Biochemist: A phenylalanine juts from a helix in the middle of this site on uL29, a large ribosomal subunit protein from Chloroflexota. The binder is a nanobody, numbered sequentially along its chain.

The target sequence is: MKVREELKQLRELAPADLRQRLEEARQELFNLRFRHATRQLENTAELKKVRRRIARILTVLREKEGTS

The starting nanobody is: EVQLQASGGGLVQAGGSLRLSCAASGRTSSILVMAWFRQAPGKEREFVTAIAWKSGLTSYTDSVKGRFTISRDNAKNTVYLEMNSLKPEDTAVYYCATILNPEGFKIGSRRGYDYWGQGTQVTVSS

Predicted structure:
């Protein structure tokens, strides 16, 4: 999925839904970091994917909270 | 600030079992990882096991896999170490430790831990 399409989908969500998705993504990132730090993570590309998803959610949240 | 109190150590014969406890107090809502380390006489403090507080994910050093089990009780802010099939080489002071800082966390290195307990002595006789 292209970044523009993901941002479009995120922009359709209410801020409360975006915050729920953000919390879920942060928990996923923590679990991946735990597995990575303990040499239990085979696919390290997942770290980048989740970090990028968090950044996109934060971008959309700032857009919605920076406009009245 | 978090305070950690480890207990449950003692003298046990080889093949025996012990259960260690580590109770946390203070800013416990920020705990991300709880872990056990051990230090034998004349050796460096070494990683034994860790548990991710929220998810329950665990890691064990190879020498204790299958013999030791880490668990947690969220209501009591306490982690446990169930030690079975104990060997003389398990003799050490066991320390519990915690990570609160999500930045740069390192599970298997003592440098990654923010707070430490006093330790509890485990002695395994042959």
């Amino acid at each position: 999925m292209k970044v523009r399409e993901e941002l479009k989908q995120l922009r359709e969500l209410a801020p409360a839904d975006l915050r729920q998705r953000l919390e879920e993504a942060r928990q996923e990132l923590f679990n991946l970091r735990f597995r990575h730090a303990t040499r239990q993570l085979e696919n390290t590309a997942e770290l980048k994917k989740v970090r990028r998803r968090i950044a996109r959610i934060l971008t959309v949240l700032r857009e919605k909270e920076g406009t009245s | 600030e978090v305070q950690l109190q480890a207990s449950g150590g003692g003298l046990v014969q080889a093949g025996g079992s012990l259960r260690l406890s580590c109770a946390a107090s203070g800013r416990t809502s920020s705990i991300l990882v709880m872990a056990w380390f051990r230090q034998a006489p004349g050796k460096e403090r070494e990683f034994v096991t860790a548990i991710a507080w929220k998810s329950g994910l665990t890691s064990y050093t190879d020498s204790v896999k299958g013999r030791f089990t880490i668990s947690r009780d969220n209501a009591k802010n306490t982690v446990y170490l169930e030690m079975n099939s104990l060997k003389p080489e398990d003799t050490a002071v066991y320390y519990c430790a915690t990570i609160l800082n999500p930045e740069g966390f390192k599970i298997g290195s003592r440098r990654g831990y923010d707070y430490w307990g006093q330790g509890t002595q485990v002695t395994v006789s042959s």

How do they meet?

Structural biologist: That phenylalanine is the target's F34, and all three binding loops approach it: V33 from CDR1, A52, L57 and S59 from CDR2, and F105 and I107 from CDR3. The target's F30 lies one helical turn away, with polar residues around the pair. Every structure and outcome here is a computed prediction, untested by experiment. Each trial changes the best design so far, the template.

Biochemist: Is binding diminished by S to T at position 55, in CDR2?

Structural biologist: Yes, it is predicted to be greatly diminished. The binder's S55 hydrogen bonds to the target's N31, whereas the variant cannot be placed reliably on the target. Threonine keeps the hydroxyl, so its extra methyl may crowd the spot or turn that hydroxyl away. S55 stays.

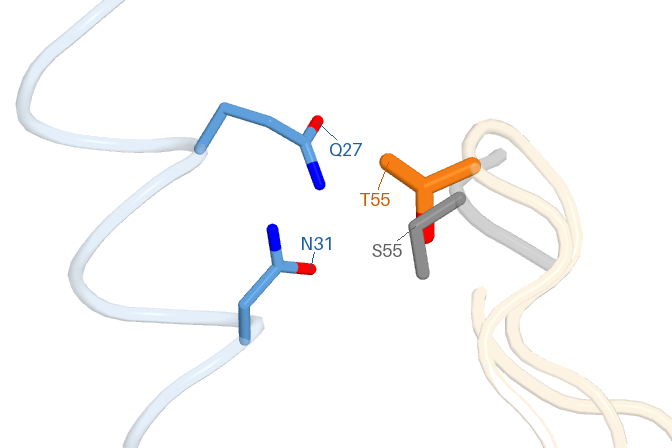
S to T at position 55, with the old side chain in gray, the new one in orange and the target's Q27 and N31 in blue. Dashes in these pictures mark polar contacts in a single prediction; some don't hold up in repeat predictions, and the text doesn't count them.

Biochemist: How do you rate K to R at position 54, next door?

Structural biologist: Most likely neutral for predicted binding. K54 forms a salt bridge with the target's E23 and rests against its Q27. Arginine, also positive, keeps the bridge and hydrogen bonds to Q27, with no evident advantage. The template keeps lysine.

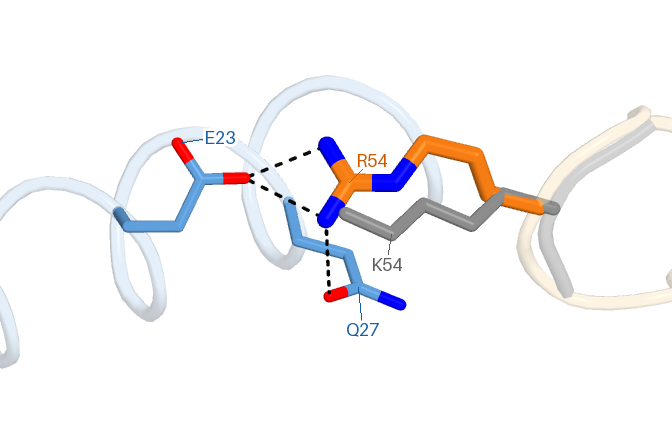
K to R at position 54, beside the target's E23 and Q27.

Biochemist: In CDR3, does G to N at position 104 with F to M at position 105 reduce binding?

Structural biologist: No, the pair increases predicted binding, and both changes enter the template. G104 only grazes the target's R33, and N104 has no lasting contact. M105 lies against the target's F30, R33 and F34, as F105 does. Flexible methionine may fit between those rings more comfortably, or asparagine may restrain the loop, but this trial cannot separate the two.

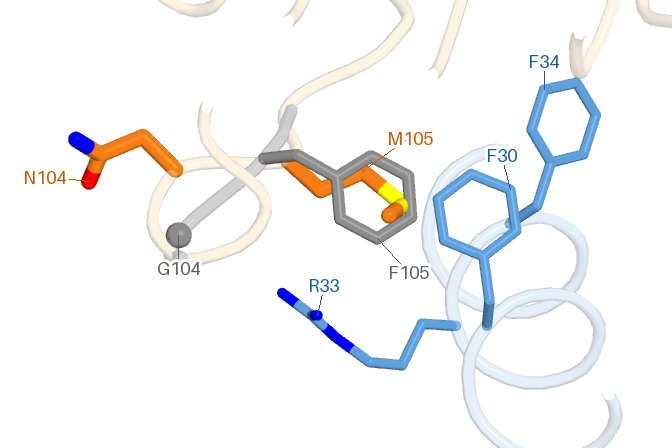
F to M at position 105 and G to N at position 104, with the target's F30, R33 and F34.

Biochemist: Take K to D at position 54 with S to Y at position 59, both in CDR2. Positive, negative or null for affinity?

Structural biologist: Strongly negative in the prediction, and the nanobody sits differently. In this template K54 leans on the target's Q27, while D54 finds no steady partner. S59 touches the target's F34 and T38, whereas Y59 meets F30 and F34. Aspartate may be repelled by the target's E23, and tyrosine may be too bulky for the original fit. Either could be responsible, and neither is kept.

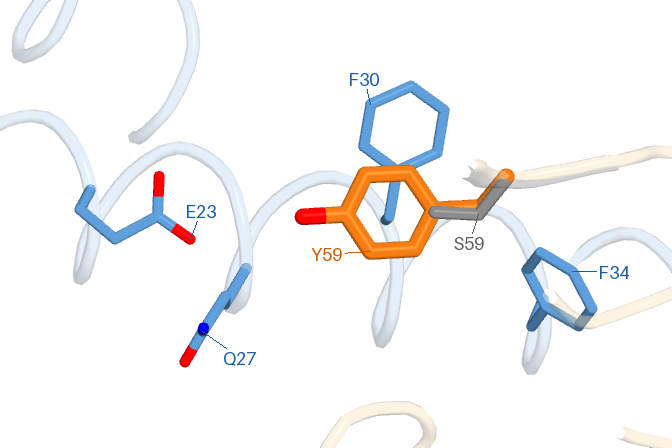
S to Y at position 59, with the template laid onto the variant's pose and the target's E23, Q27, F30 and F34 drawn.

Biochemist: Is binding diminished in the variant with S to T at position 59?

Structural biologist: Yes, modelled binding is diminished, so serine stays. Both side chains touch the target's F34 and T38, so the contacts do not explain the loss. There may be little room for a branched residue.

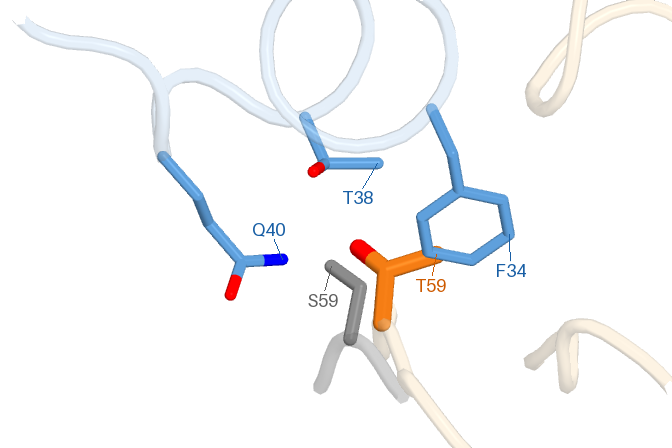
S to T at position 59, near the target's F34, T38 and Q40.

Biochemist: Rate L to E at position 32, in CDR1.

Structural biologist: Probably neutral for computed binding. Glutamate lies against the target's F30 as leucine does, presumably through its carbon stem. Elsewhere, the binder's P102 gains contact with F30, and its E103 gains a backbone hydrogen bond to the target's R33. These bring no net benefit, and L32 remains.

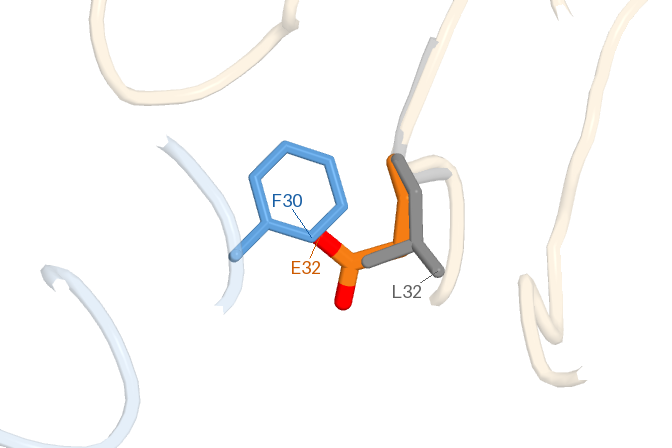
L to E at position 32, next to the target's F30.

Biochemist: Does I to N at position 107, in CDR3, reduce binding?

Structural biologist: Yes, it sharply reduces predicted binding. I107 covers the target's F34, A37 and T38, and with asparagine no dependable arrangement of the complex emerges. That ring and those methyl groups offer a largely nonpolar surface, which probably suits a hydrocarbon much better than an amide. Isoleucine stays.

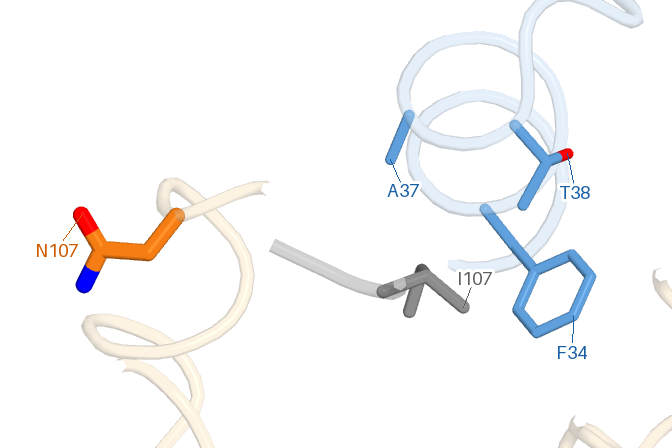
I to N at position 107, with the variant laid onto the template's pose beside the target's F34, A37 and T38.

Biochemist: Is S to L at position 55 positive, negative or null for affinity?

Structural biologist: Negative, by a wide predicted margin, so it is dropped. Leucine still touches the target's N31, but its side chain cannot make serine's hydrogen bond. Since threonine also fares badly, I infer that this position needs both small size and a well-placed hydroxyl.

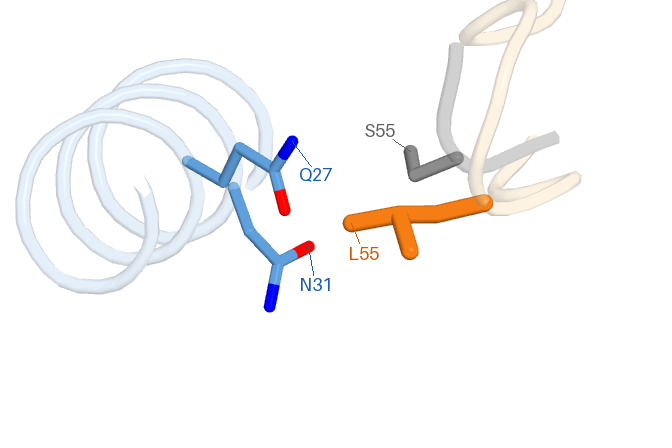
S to L at position 55, with the target's Q27 and N31.

Biochemist: Is binding diminished with L to F at position 32?

Structural biologist: No, it is expected to be undiminished, though no better. Phenylalanine meets the target's F30 just as leucine does, and pairing two aromatic rings seems to add nothing here. The template keeps leucine.

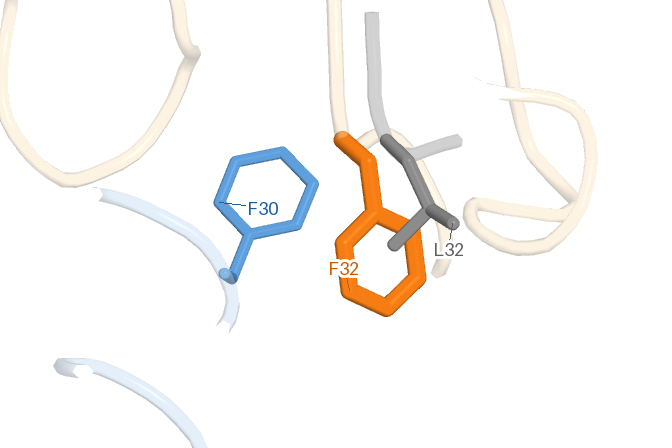
L to F at position 32, beside the target's F30.

Biochemist: How does K to R at position 54 rate now that the template carries N104 and M105?

Structural biologist: Most likely neutral again, by the prediction. Where lysine simply rests on the target's Q27, arginine adds a hydrogen bond to it and a salt bridge to the target's E23. However, the binder's I107 loses touch with the target's A37. That loss may offset the gains, or exposed polar bonds may be worth little in competition with water. K54 stays.

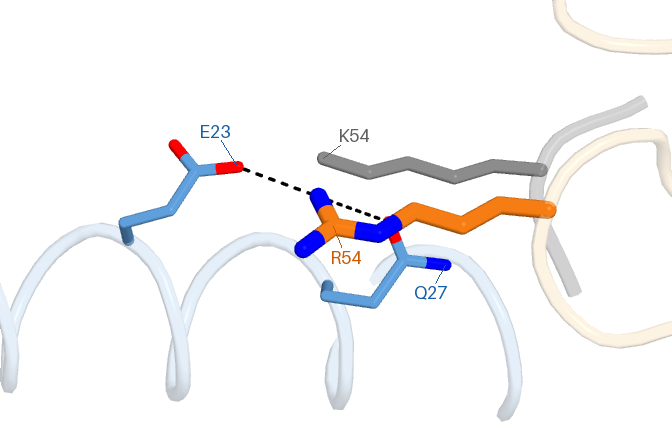
K to R at position 54, shown with the target's E23 and Q27.

Biochemist: Does L to I at position 32 together with I to R at position 107 reduce binding?

Structural biologist: Yes, computed binding falls steeply, and both are discarded. The template sets L32 against the target's F30 and I107 against its F34, A37 and T38, but the variant has no trustworthy placement. I suspect the long, charged arginine on that nonpolar patch, given the asparagine result, although neither change is tried alone.

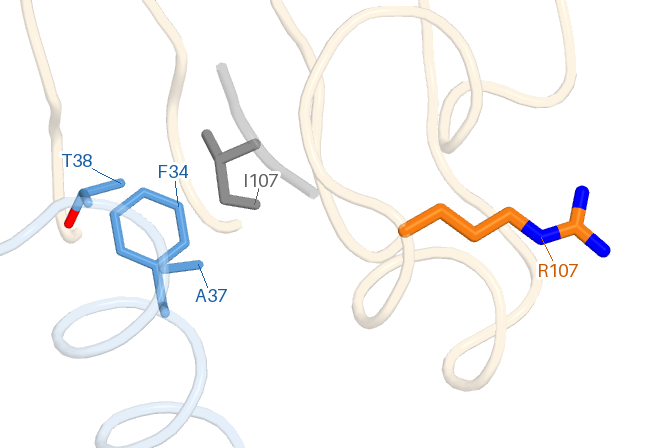
I to R at position 107, with the variant laid onto the template's pose near the target's F34, A37 and T38.

Biochemist: Positive, negative or null for affinity: G to L at position 108, in CDR3?

Structural biologist: Most likely positive for predicted affinity, and L108 joins the template. Glycine makes no persistent contact, while leucine reaches the target's T38. It plausibly extends the nonpolar surface of neighboring I107 and shields more of the helix from water.

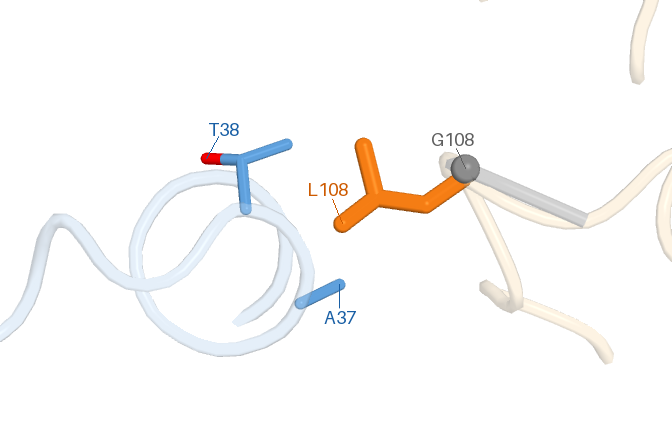
G to L at position 108, near the target's A37 and T38.

Biochemist: Is binding diminished by L to F at position 32 with M to F at position 105?

Structural biologist: Yes, it is diminished in the prediction, so the template stands. Position 32 still meets the target's F30, and F105 keeps methionine's contacts with F30, R33 and F34 while adding A37. The binder's A52 also reaches F30, and its E103 forms a salt bridge with R33. But its V33 and S59 lose the target's F34, and its K54 loses Q27. Since F32 alone is neutral on the earlier template, the rigid ring at 105 may be displacing the other loops, though this trial does not isolate it.

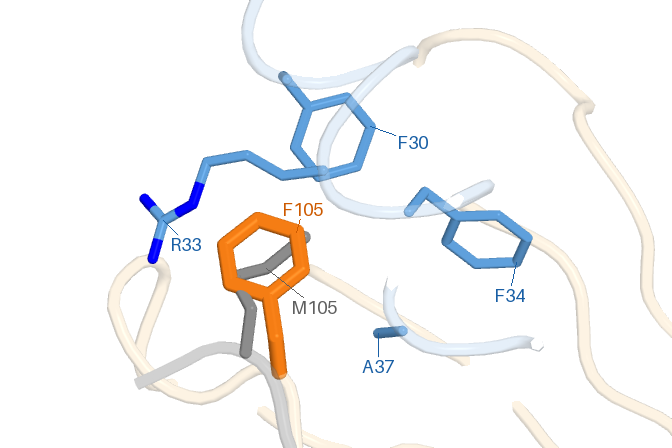
M to F at position 105, among the target's F30, R33, F34 and A37.

Biochemist: Rate L to I at position 57, in CDR2.

Structural biologist: Neutral for modelled binding, most likely. Both isomers lie across the target's N31, F34 and R35, suggesting that similar hydrophobic bulk serves despite different branching. L57 is retained.

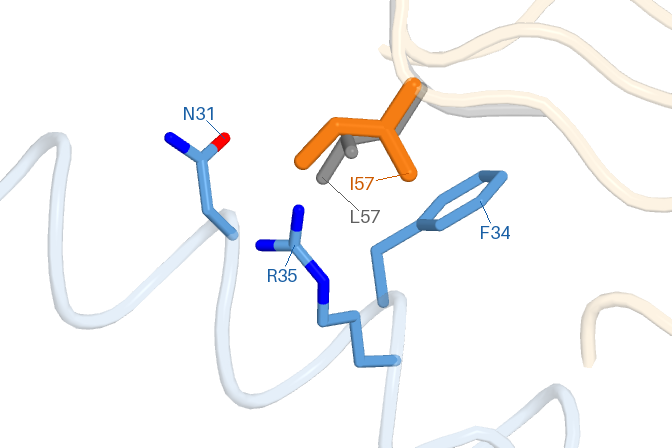
L to I at position 57, with the target's N31, F34 and R35.

Biochemist: Does M to Y at position 105 with L to N at position 108 reduce binding?

Structural biologist: Yes, a large reduction is predicted, and neither is kept. Y105 touches the target's F30 and R33 and hydrogen bonds to the F30 backbone, but lacks methionine's contact with F34. N108 only brushes the target's A37 and T38, where leucine sits against T38. Both changes add polarity and give up nonpolar contact, so either may contribute.

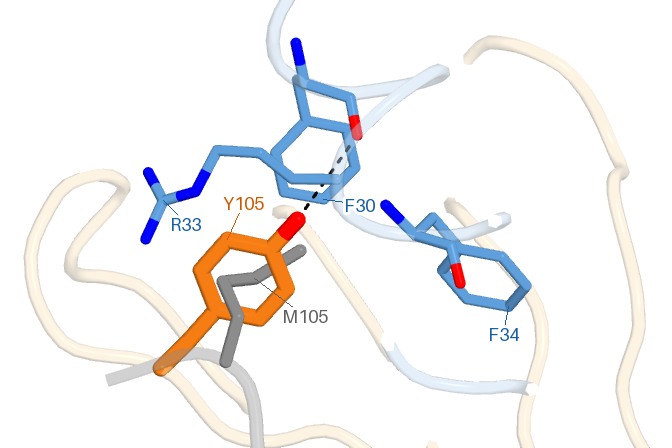
M to Y at position 105, beside the target's F30, R33 and F34.

Biochemist: In CDR2, is A to L at position 50 with S to Y at position 59 positive, negative or null for affinity?

Structural biologist: Strongly negative, as computed. L50 presses on the target's F34, which alanine scarcely reaches, while Y59 keeps serine's contact with T38 but loses F34. The binder's V33 gains the target's F30, and its E103 gains a backbone hydrogen bond to R33. Yet its M105 comes off F34, and its I107 and L108 come off T38. The combined bulk may push CDR3 aside. Neither change is carried forward.

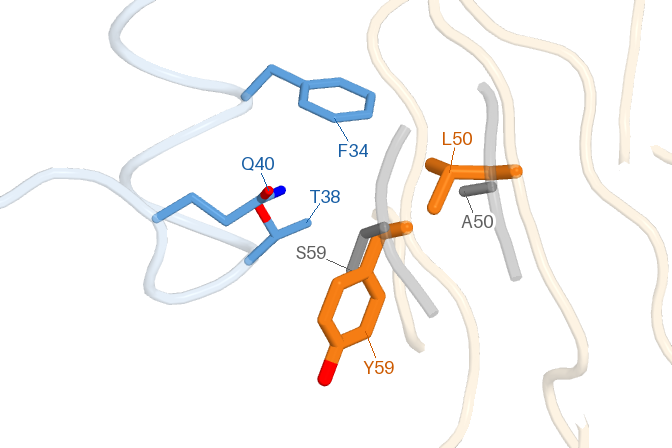
S to Y at position 59 and A to L at position 50, with the target's F34, T38 and Q40.

Biochemist: Which design comes out best overall?

Structural biologist: The one with G to N at position 104, F to M at position 105 and G to L at position 108. Its predicted binding is far better than the starting nanobody's, with moderate confidence in the modelled interface.

Its sequence is: EVQLQASGGGLVQAGGSLRLSCAASGRTSSILVMAWFRQAPGKEREFVTAIAWKSGLTSYTDSVKGRFTISRDNAKNTVYLEMNSLKPEDTAVYYCATILNPENMKILSRRGYDYWGQGTQVTVSS

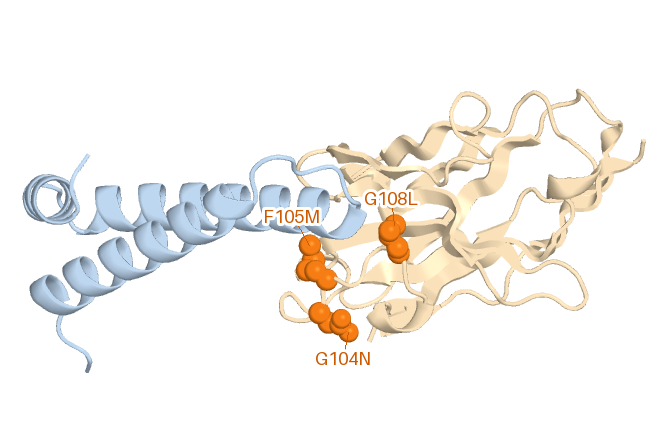
The whole final complex, with the target in pale blue, the binder in pale orange and the side chains that differ from the start as orange spheres.

Biochemist: So what does this target want from a binder?

Structural biologist: The predictions favor a snug, mostly nonpolar collar around the target's F34. The binder supplies it through V33, A52, leucine or isoleucine at 57, M105 (adopted together with N104) and hydrophobic I107, with L108 extending it over the target's T38. They also favor small serines at 55, bonding to the target's N31, and at 59, beside F34. Backbone hydrogen bonds from the binder's T58 and P102 to the target's Q40 and R33 complete the fit.

There is more freedom at binder position 32, which accepts leucine, glutamate or phenylalanine, and at 54, where lysine or arginine can pair with the target's E23. The predictions disfavor enlarging either serine or making 107 polar. On the weaker evidence of paired changes, they also disfavor an acid at 54, bulk at 50, an aromatic ring at 105 and asparagine at 108. Added contacts tend not to pay when they cost the binder its hold around F34.